Editing a nanobody against a bacterial sorting domain

The target was a bacterial protein containing a secretion system C-terminal sorting domain. The site lay across several of its strands and an adjoining loop, and the binder was a 122-residue nanobody. Every structure and binding outcome described here was computed, and none was measured.

Target sequence: MPSLFKSGQNYPNPFNPSTKIQYRIPNSGYVTLKIYDVLGEEVAALVNKEQAPGTYEINFNASNLTSGIYFYQLKSGNNIQVKKMMLLK

Starting nanobody: QVQLVESGGGLVQAGGSLRLSCAASGSISDYDLVGWYRQAPGKQRELVAVIIGGSDLEYADSVEGRSTISSDNAKNTVYLQLSSLKPEDTAVYYCNAMNLDRDDSGGTYKYWGQGTQVTVSS

Modelled complex:
């Protein structure tokens, strides 16, 4: 299979205040990439649109967030991946 | 929907250990996040330990090296082993299961237990 649904680990991690998330979408569809705090409350939506197959990179700036653990979830159709990132200001 | 029931809390002296259990009424293996949180009086609820995607384990800095999260999916049970306990670990400990933004309705689903009290005396 040449394409794989994949959320990359953010880099840098830990980060301050900016990081990059790379991800891959194997099929066209509606894609979300959202950031949550440790209590599951959404704090940002970095991607929330239809996307073609491909590899993508998105910048995230967390200047307005407090230091701590955050989760990000990549979702496209039934494919879901969740990862942790660490903000250290 | 899942119901979560914590047990294993109690009074313990500093330096002691406790094992907390969280019994779930159904499967926990399909949740994005399953883990343990705690809340001391007058403080925000904070993460203690979490299982991400059924396999990746993460711990808060305050308990790293002093705690172990594990699960027994056949028993629908999640455990938190606490050791080298300190008075600042005194809190109500909550089990949690979350699915983040899982359906077309756009909902995040969070399920909390009622909590179990851990009290660490000096």

Residues were numbered sequentially along each chain, without an antibody numbering scheme. Each mutant was built on and compared with the best design so far, called the template, which at first was the starting nanobody. All edits were to the binder.

With Asp103Ile + Lys110Ala in place, the target was predicted to be engaged less well than by the template. In CDR3, Lys110 had formed a salt bridge with target Glu41, hydrogen-bonded to the backbone of Leu39 and rested against Gly40. The short, uncharged alanine kept none of this. Position 103 made no steady contact either way, so losing the lysine was the likelier cause.

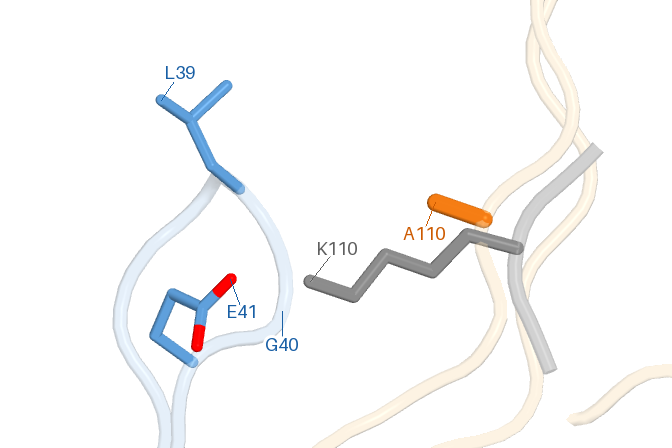
Lys110Ala beside target Leu39, Gly40 and Glu41, with the old side chain gray, the new one orange and target residues blue. Only one of the repeated predictions is pictured each time, with dashes for its possible hydrogen bonds; the text counts only contacts that most of the models share.

Asp32Met + Met98Phe, set against the template, left the template far ahead in predicted binding. Asp32 in CDR1 had hydrogen-bonded to target Gln73, while Met98 in CDR3 had lain against target Leu39 and Gly40. The mutant could not be placed reliably. A rigid ring may have fitted that loop poorly, but the edits were not separated.

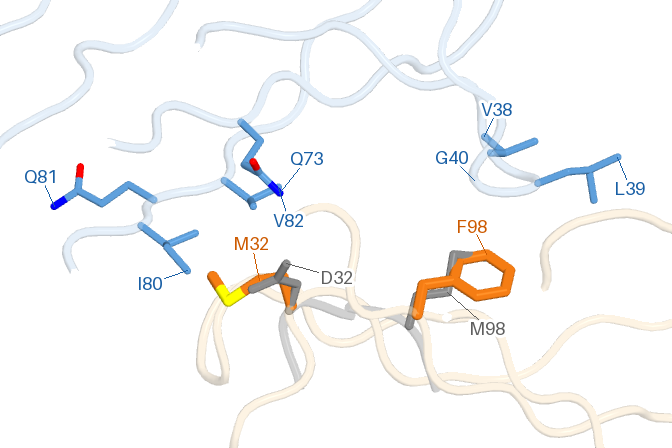
Met98Phe and Asp32Met near target Leu39, Gly40, Gln73 and Val82.

The predicted affinity conferred by Val50Leu + Glu58Trp + Asp101Trp roughly equaled the template's, and the edits were not kept. Leu50 in CDR2 touched target Phe71 as valine had. The tryptophans gave up salt bridges for packing, Trp58 against target Ile69 and Lys84, and Trp101 against target Thr32, Lys34 and Lys75. Binder Asp56 took over the pairing with Lys84, so gains may have balanced losses.

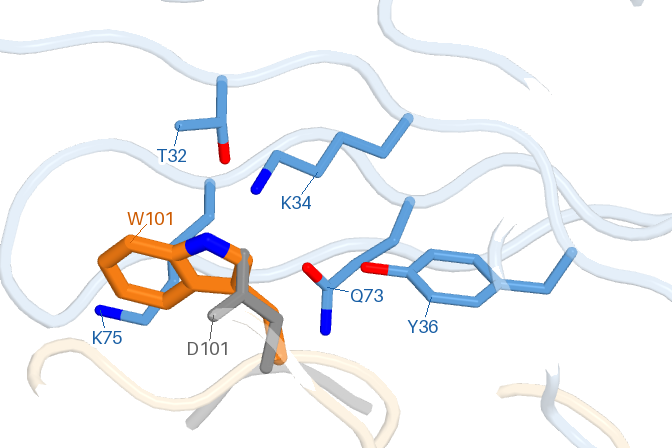
Asp101Trp near target Thr32, Lys34 and Lys75.

Mutant Asp32Tyr showed enhanced predicted binding and became the template. The tyrosine gave up the hydrogen bond to target Gln73 but kept contact with Val82 and reached Phe71. The pose shifted, bringing binder Asp56 into a salt bridge with target Lys84 and parting binder Val50 from Phe71. This single edit suggested that the greasy patch suited a ring better than a carboxylate, which is costly to strip of water.

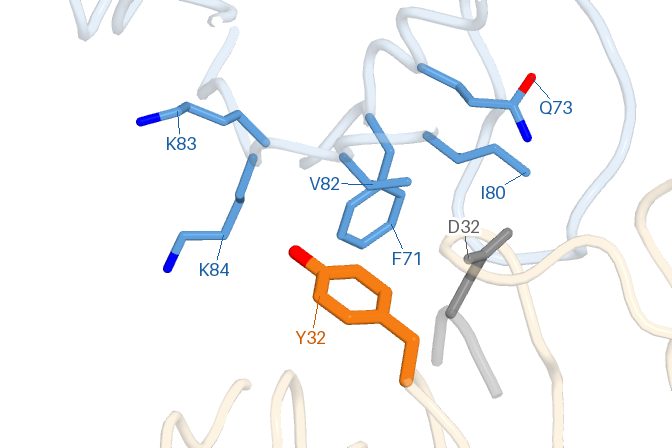
Asp32Tyr near target Phe71, Gln73 and Val82.

With Ile52Phe + Asp56Tyr + Glu58Val in CDR2, modelled engagement was far worse than the template's. Ile52 had leaned on target Phe71, and both acids had paired with target Lys84. No dependable pose emerged. Removing both negative charges near the lysine could have been responsible, as could crowding by the new ring at 52.

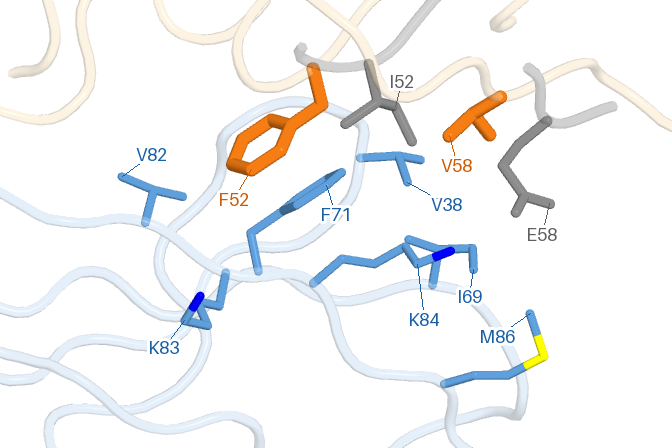
Ile52Phe and Glu58Val near target Ile69, Phe71 and Lys84.

Comparing Tyr32Met + Gly53Asn with the template gave the predicted advantage to the mutant, and both edits were carried forward. Met32 left target Phe71 and lay against Ile80 and Val82, where a flexible nonpolar chain could plausibly nestle. Asn53 in CDR2 made no steady contact. The pose shifted again, returning binder Val50 to Phe71 and binder Ile52 to Val82. Methionine was evidently acceptable at 32 here, which cast more suspicion on Met98Phe in the earlier pair.

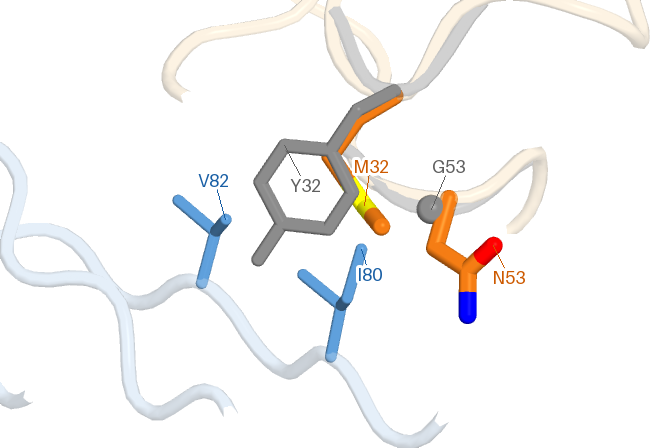
Tyr32Met and Gly53Asn near target Ile80 and Val82, with the old binder laid onto the new pose.

The affinity expected from Val50Leu + Leu100Asp trailed the template's by a wide margin, and the binder's placement became uncertain. Leu100 in CDR3 had sat among target Tyr36, Gly40, Gln73 and Val82, a largely nonpolar setting that would poorly accommodate a charge. Since Val50Leu had appeared in a neutral mutant, the aspartate was the stronger suspect.

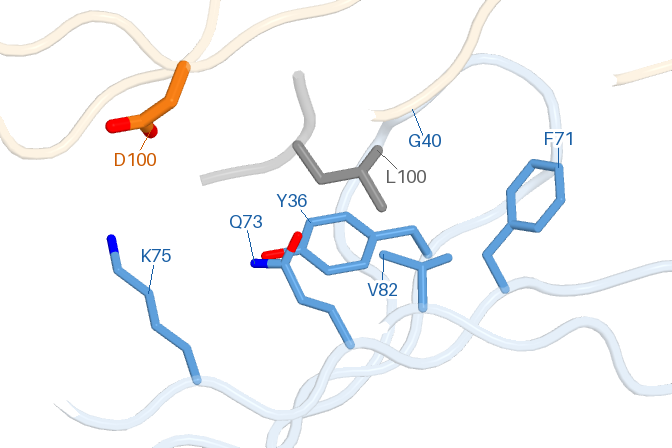
Leu100Asp near target Tyr36, Gly40, Gln73 and Val82, with the mutant laid onto the template's pose.

For mutant Leu100Tyr + Asp101Asn, predicted binding was greatly diminished. Tyr100 only grazed target Gln73, abandoning the leucine's other partners, and binder Thr108 moved in against target Tyr36 and Gly40. Asn101 kept a backbone hydrogen bond to target Lys75 but lost the salt bridge to Lys34. The tyrosine seemed unable to occupy the leucine's niche, though the lost charge may have contributed.

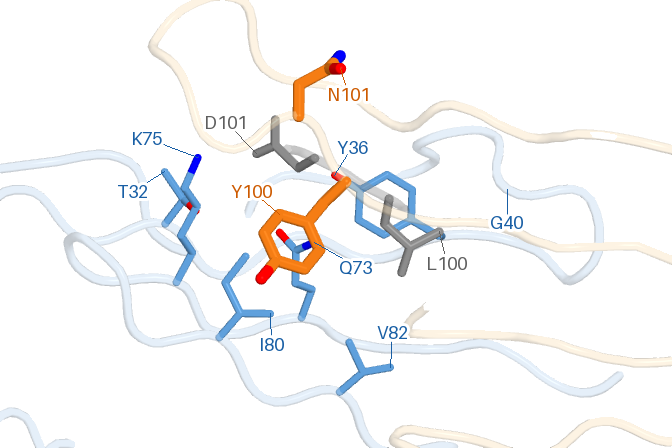
Leu100Tyr and Asp101Asn near target Tyr36, Gln73, Lys75 and Val82.

With Gly54Lys + Glu58Asp + Thr108Tyr in place, the target was predicted to be engaged better, making this the new template. Neither Lys54 in CDR2 nor Tyr108 in CDR3 touched the target steadily, and Asp58 kept the salt bridge to target Lys84. Binder Val50 left target Phe71, but binder Asn53 now met Gln81 and Val82 and hydrogen-bonded to the Val82 backbone. A shorter acid or the loss of a flexible glycine may have settled CDR2 against that strand, but no single edit could be credited.

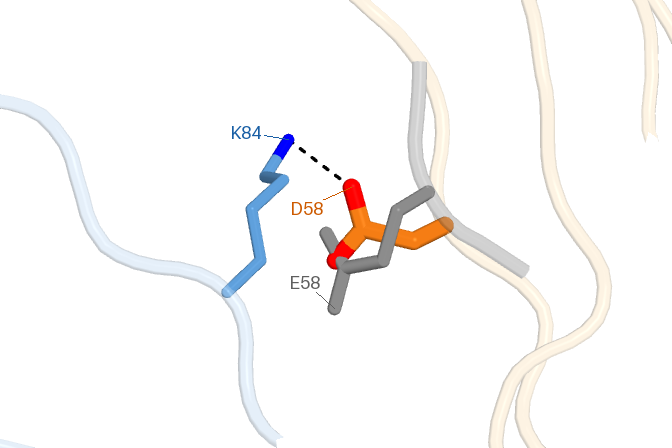
Glu58Asp beside target Lys84.

Tyr31Phe + Ser55Thr + Gly107Pro against the template was about a tie in predicted binding, so the template stayed. These positions, in CDR1, CDR2 and CDR3 respectively, had no steady target contact before or after, which probably explained the indifference.

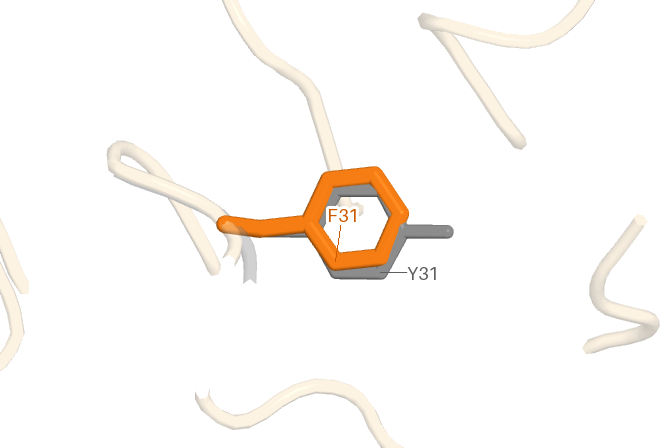
Tyr31Phe, with no target residue close enough to be drawn.

The computed affinity of Asn53Met + Asp58Gln fell far below the template's, and no trustworthy complex was obtained. Methionine lacked the amide with which Asn53 could bond to the backbone of target Val82, and glutamine lacked the charge that had paired with target Lys84. Either loss might have unseated CDR2.

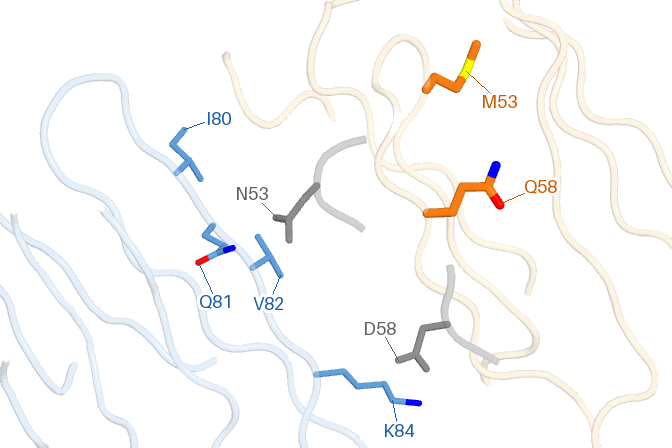
Asn53Met and Asp58Gln near target Gln81, Val82 and Lys84, with the mutant laid onto the template's pose.

Mutant Met32Leu + Tyr59Gln + Leu100Gly had sharply diminished predicted binding and could not be positioned with confidence. Met32 had touched target Ile80, and Tyr59 in CDR2 had only brushed target Lys84. Glycine removed the whole side chain lodged between target Tyr36 and Val82, making it the most plausible cause.

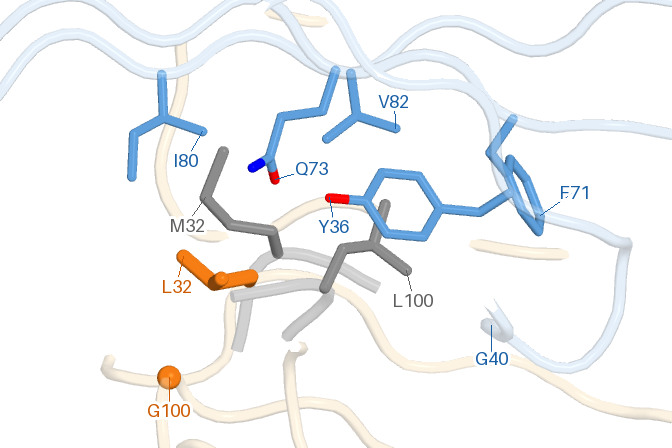
Leu100Gly and Met32Leu near target Tyr36, Ile80 and Val82, with the mutant laid onto the template's pose.

With Leu33Phe + Asn53Tyr + Asp101Ser, the target was expected to be engaged far less well, and the pose was unresolved. Leu33 in CDR1 had rested on target Phe71, Asn53 had bonded to the target backbone, and Asp101 had paired with target Lys75 and hydrogen-bonded to Gln73. The new rings may have crowded the interface while serine removed a charge, but their shares were unknown.

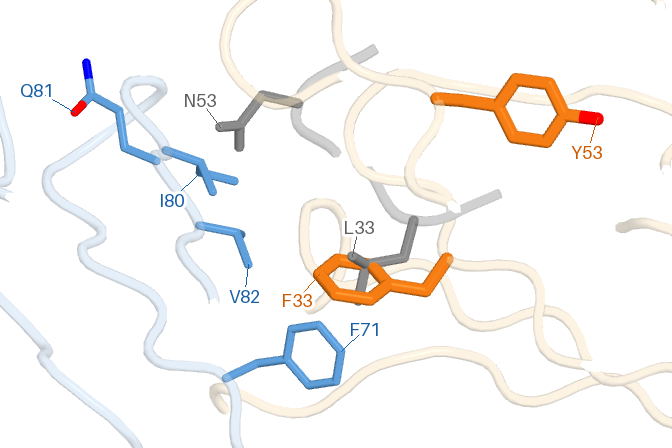
Leu33Phe and Asn53Tyr near target Phe71, Gln81 and Val82.

Tyr59Asp + Leu100Ile versus the template gave the template a large predicted advantage, with no reliable placement for the mutant. Isoleucine is as greasy as leucine but branches nearer the backbone, so the niche by target Tyr36 and Val82 may have been selective for shape. Tyr59 had made little contact, although a new charge there could also have mattered.

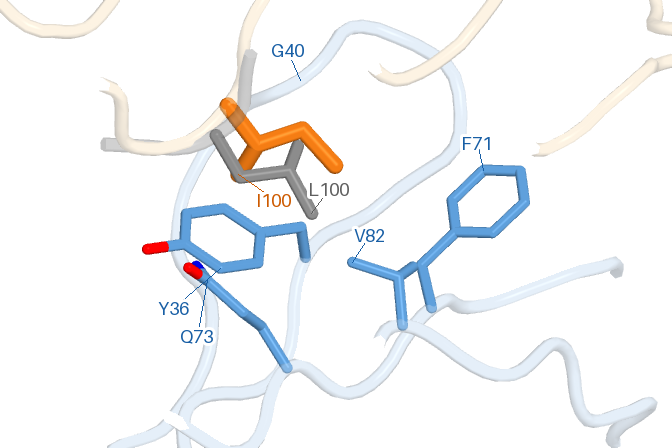
Leu100Ile near target Tyr36, Gly40, Gln73 and Val82.

The affinity predicted for Ser29Glu about matched the template's, and the edit was not retained. Neither side chain at this CDR1 position contacted the target steadily, so the added charge apparently found no partner.

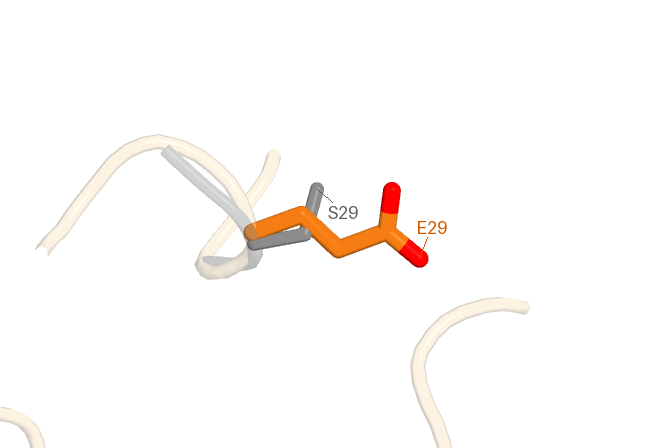
Ser29Glu, with no target residue near enough to be shown.

In mutant Ile52Val, predicted binding was greatly diminished. Valine, just one carbon smaller, still touched target Val82, but the contacts around it rearranged. Binder Asn53 lost its packing against target Gln81 and Val82, and binder Met32 left Ile80, while binder Tyr31, Leu33 and Val50 gained contacts. Isoleucine may have supported its neighbors' fit, though the contacts did not fully explain so large a drop.

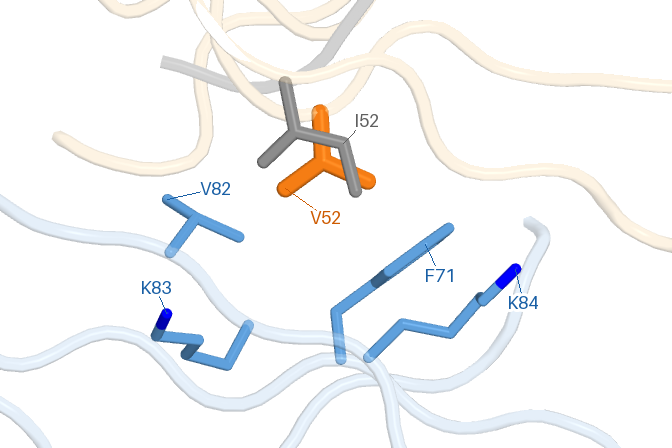
Ile52Val near target Phe71, Val82 and Lys84.

With Ile52Tyr + Asn53Ser + Leu100Phe in place, modelled engagement was far worse than the template's, and no credible pose was found. Rings replaced aliphatic side chains that had both touched target Val82, and the shorter serine may have missed the backbone that Asn53 had reached. Any of these edits could have been responsible.

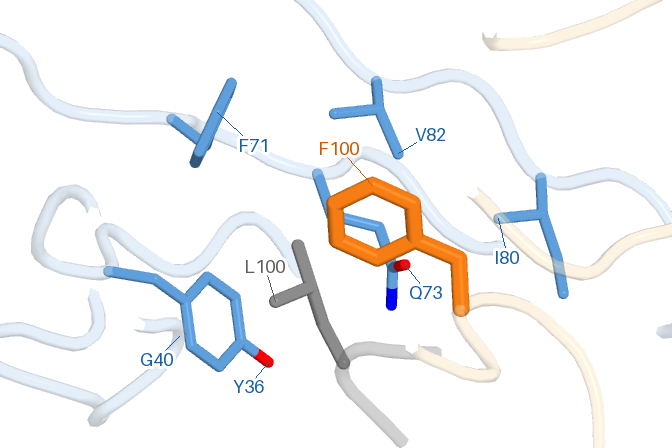
Leu100Phe near target Tyr36, Gln73 and Val82, with the mutant laid onto the template's pose.

The best design overall carried Asp32Met + Gly53Asn + Gly54Lys + Glu58Asp + Thr108Tyr. Its predicted binding was far better than the starting nanobody's, and its interface was modelled with confidence.

Final nanobody: QVQLVESGGGLVQAGGSLRLSCAASGSISDYMLVGWYRQAPGKQRELVAVIINKSDLDYADSVEGRSTISSDNAKNTVYLQLSSLKPEDTAVYYCNAMNLDRDDSGGYYKYWGQGTQVTVSS

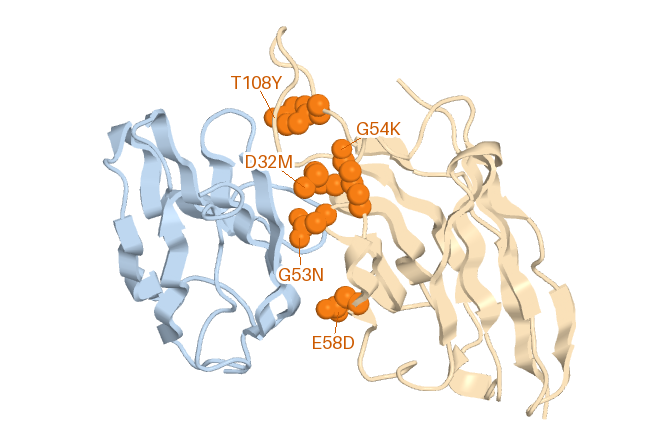
The whole final complex, with the target pale blue, the binder pale orange and side chains differing from the start as orange spheres.

The predictions favored nonpolar side chains of particular shapes over the target's strands, with binder Met32 on target Ile80, Leu33 on Phe71, Ile52 on Val82 and Leu100 between Tyr36 and Val82. Along the target's Val38 to Gly40 loop, the best design retained binder Met98 and the framework residues Tyr37, Leu47 and Trp112, the last three never having been edited. Polar partners completed the favored interface, with binder Asn53 bonding to the target's Val82 backbone, Asp58 pairing with Lys84, Asp101 with Lys75 and Lys110 with Glu41. The acids at 58 and 101 had been replaceable by tryptophans in an early background, without net gain.

The predictions argued most directly against aspartate at binder position 32 and against shortening Ile52. They also disfavored replacing Leu100 or Asn53, putting a ring at 52 or 98, trimming Lys110, and leaving target Lys84 without an acidic partner, although those edits were only ever tested alongside others.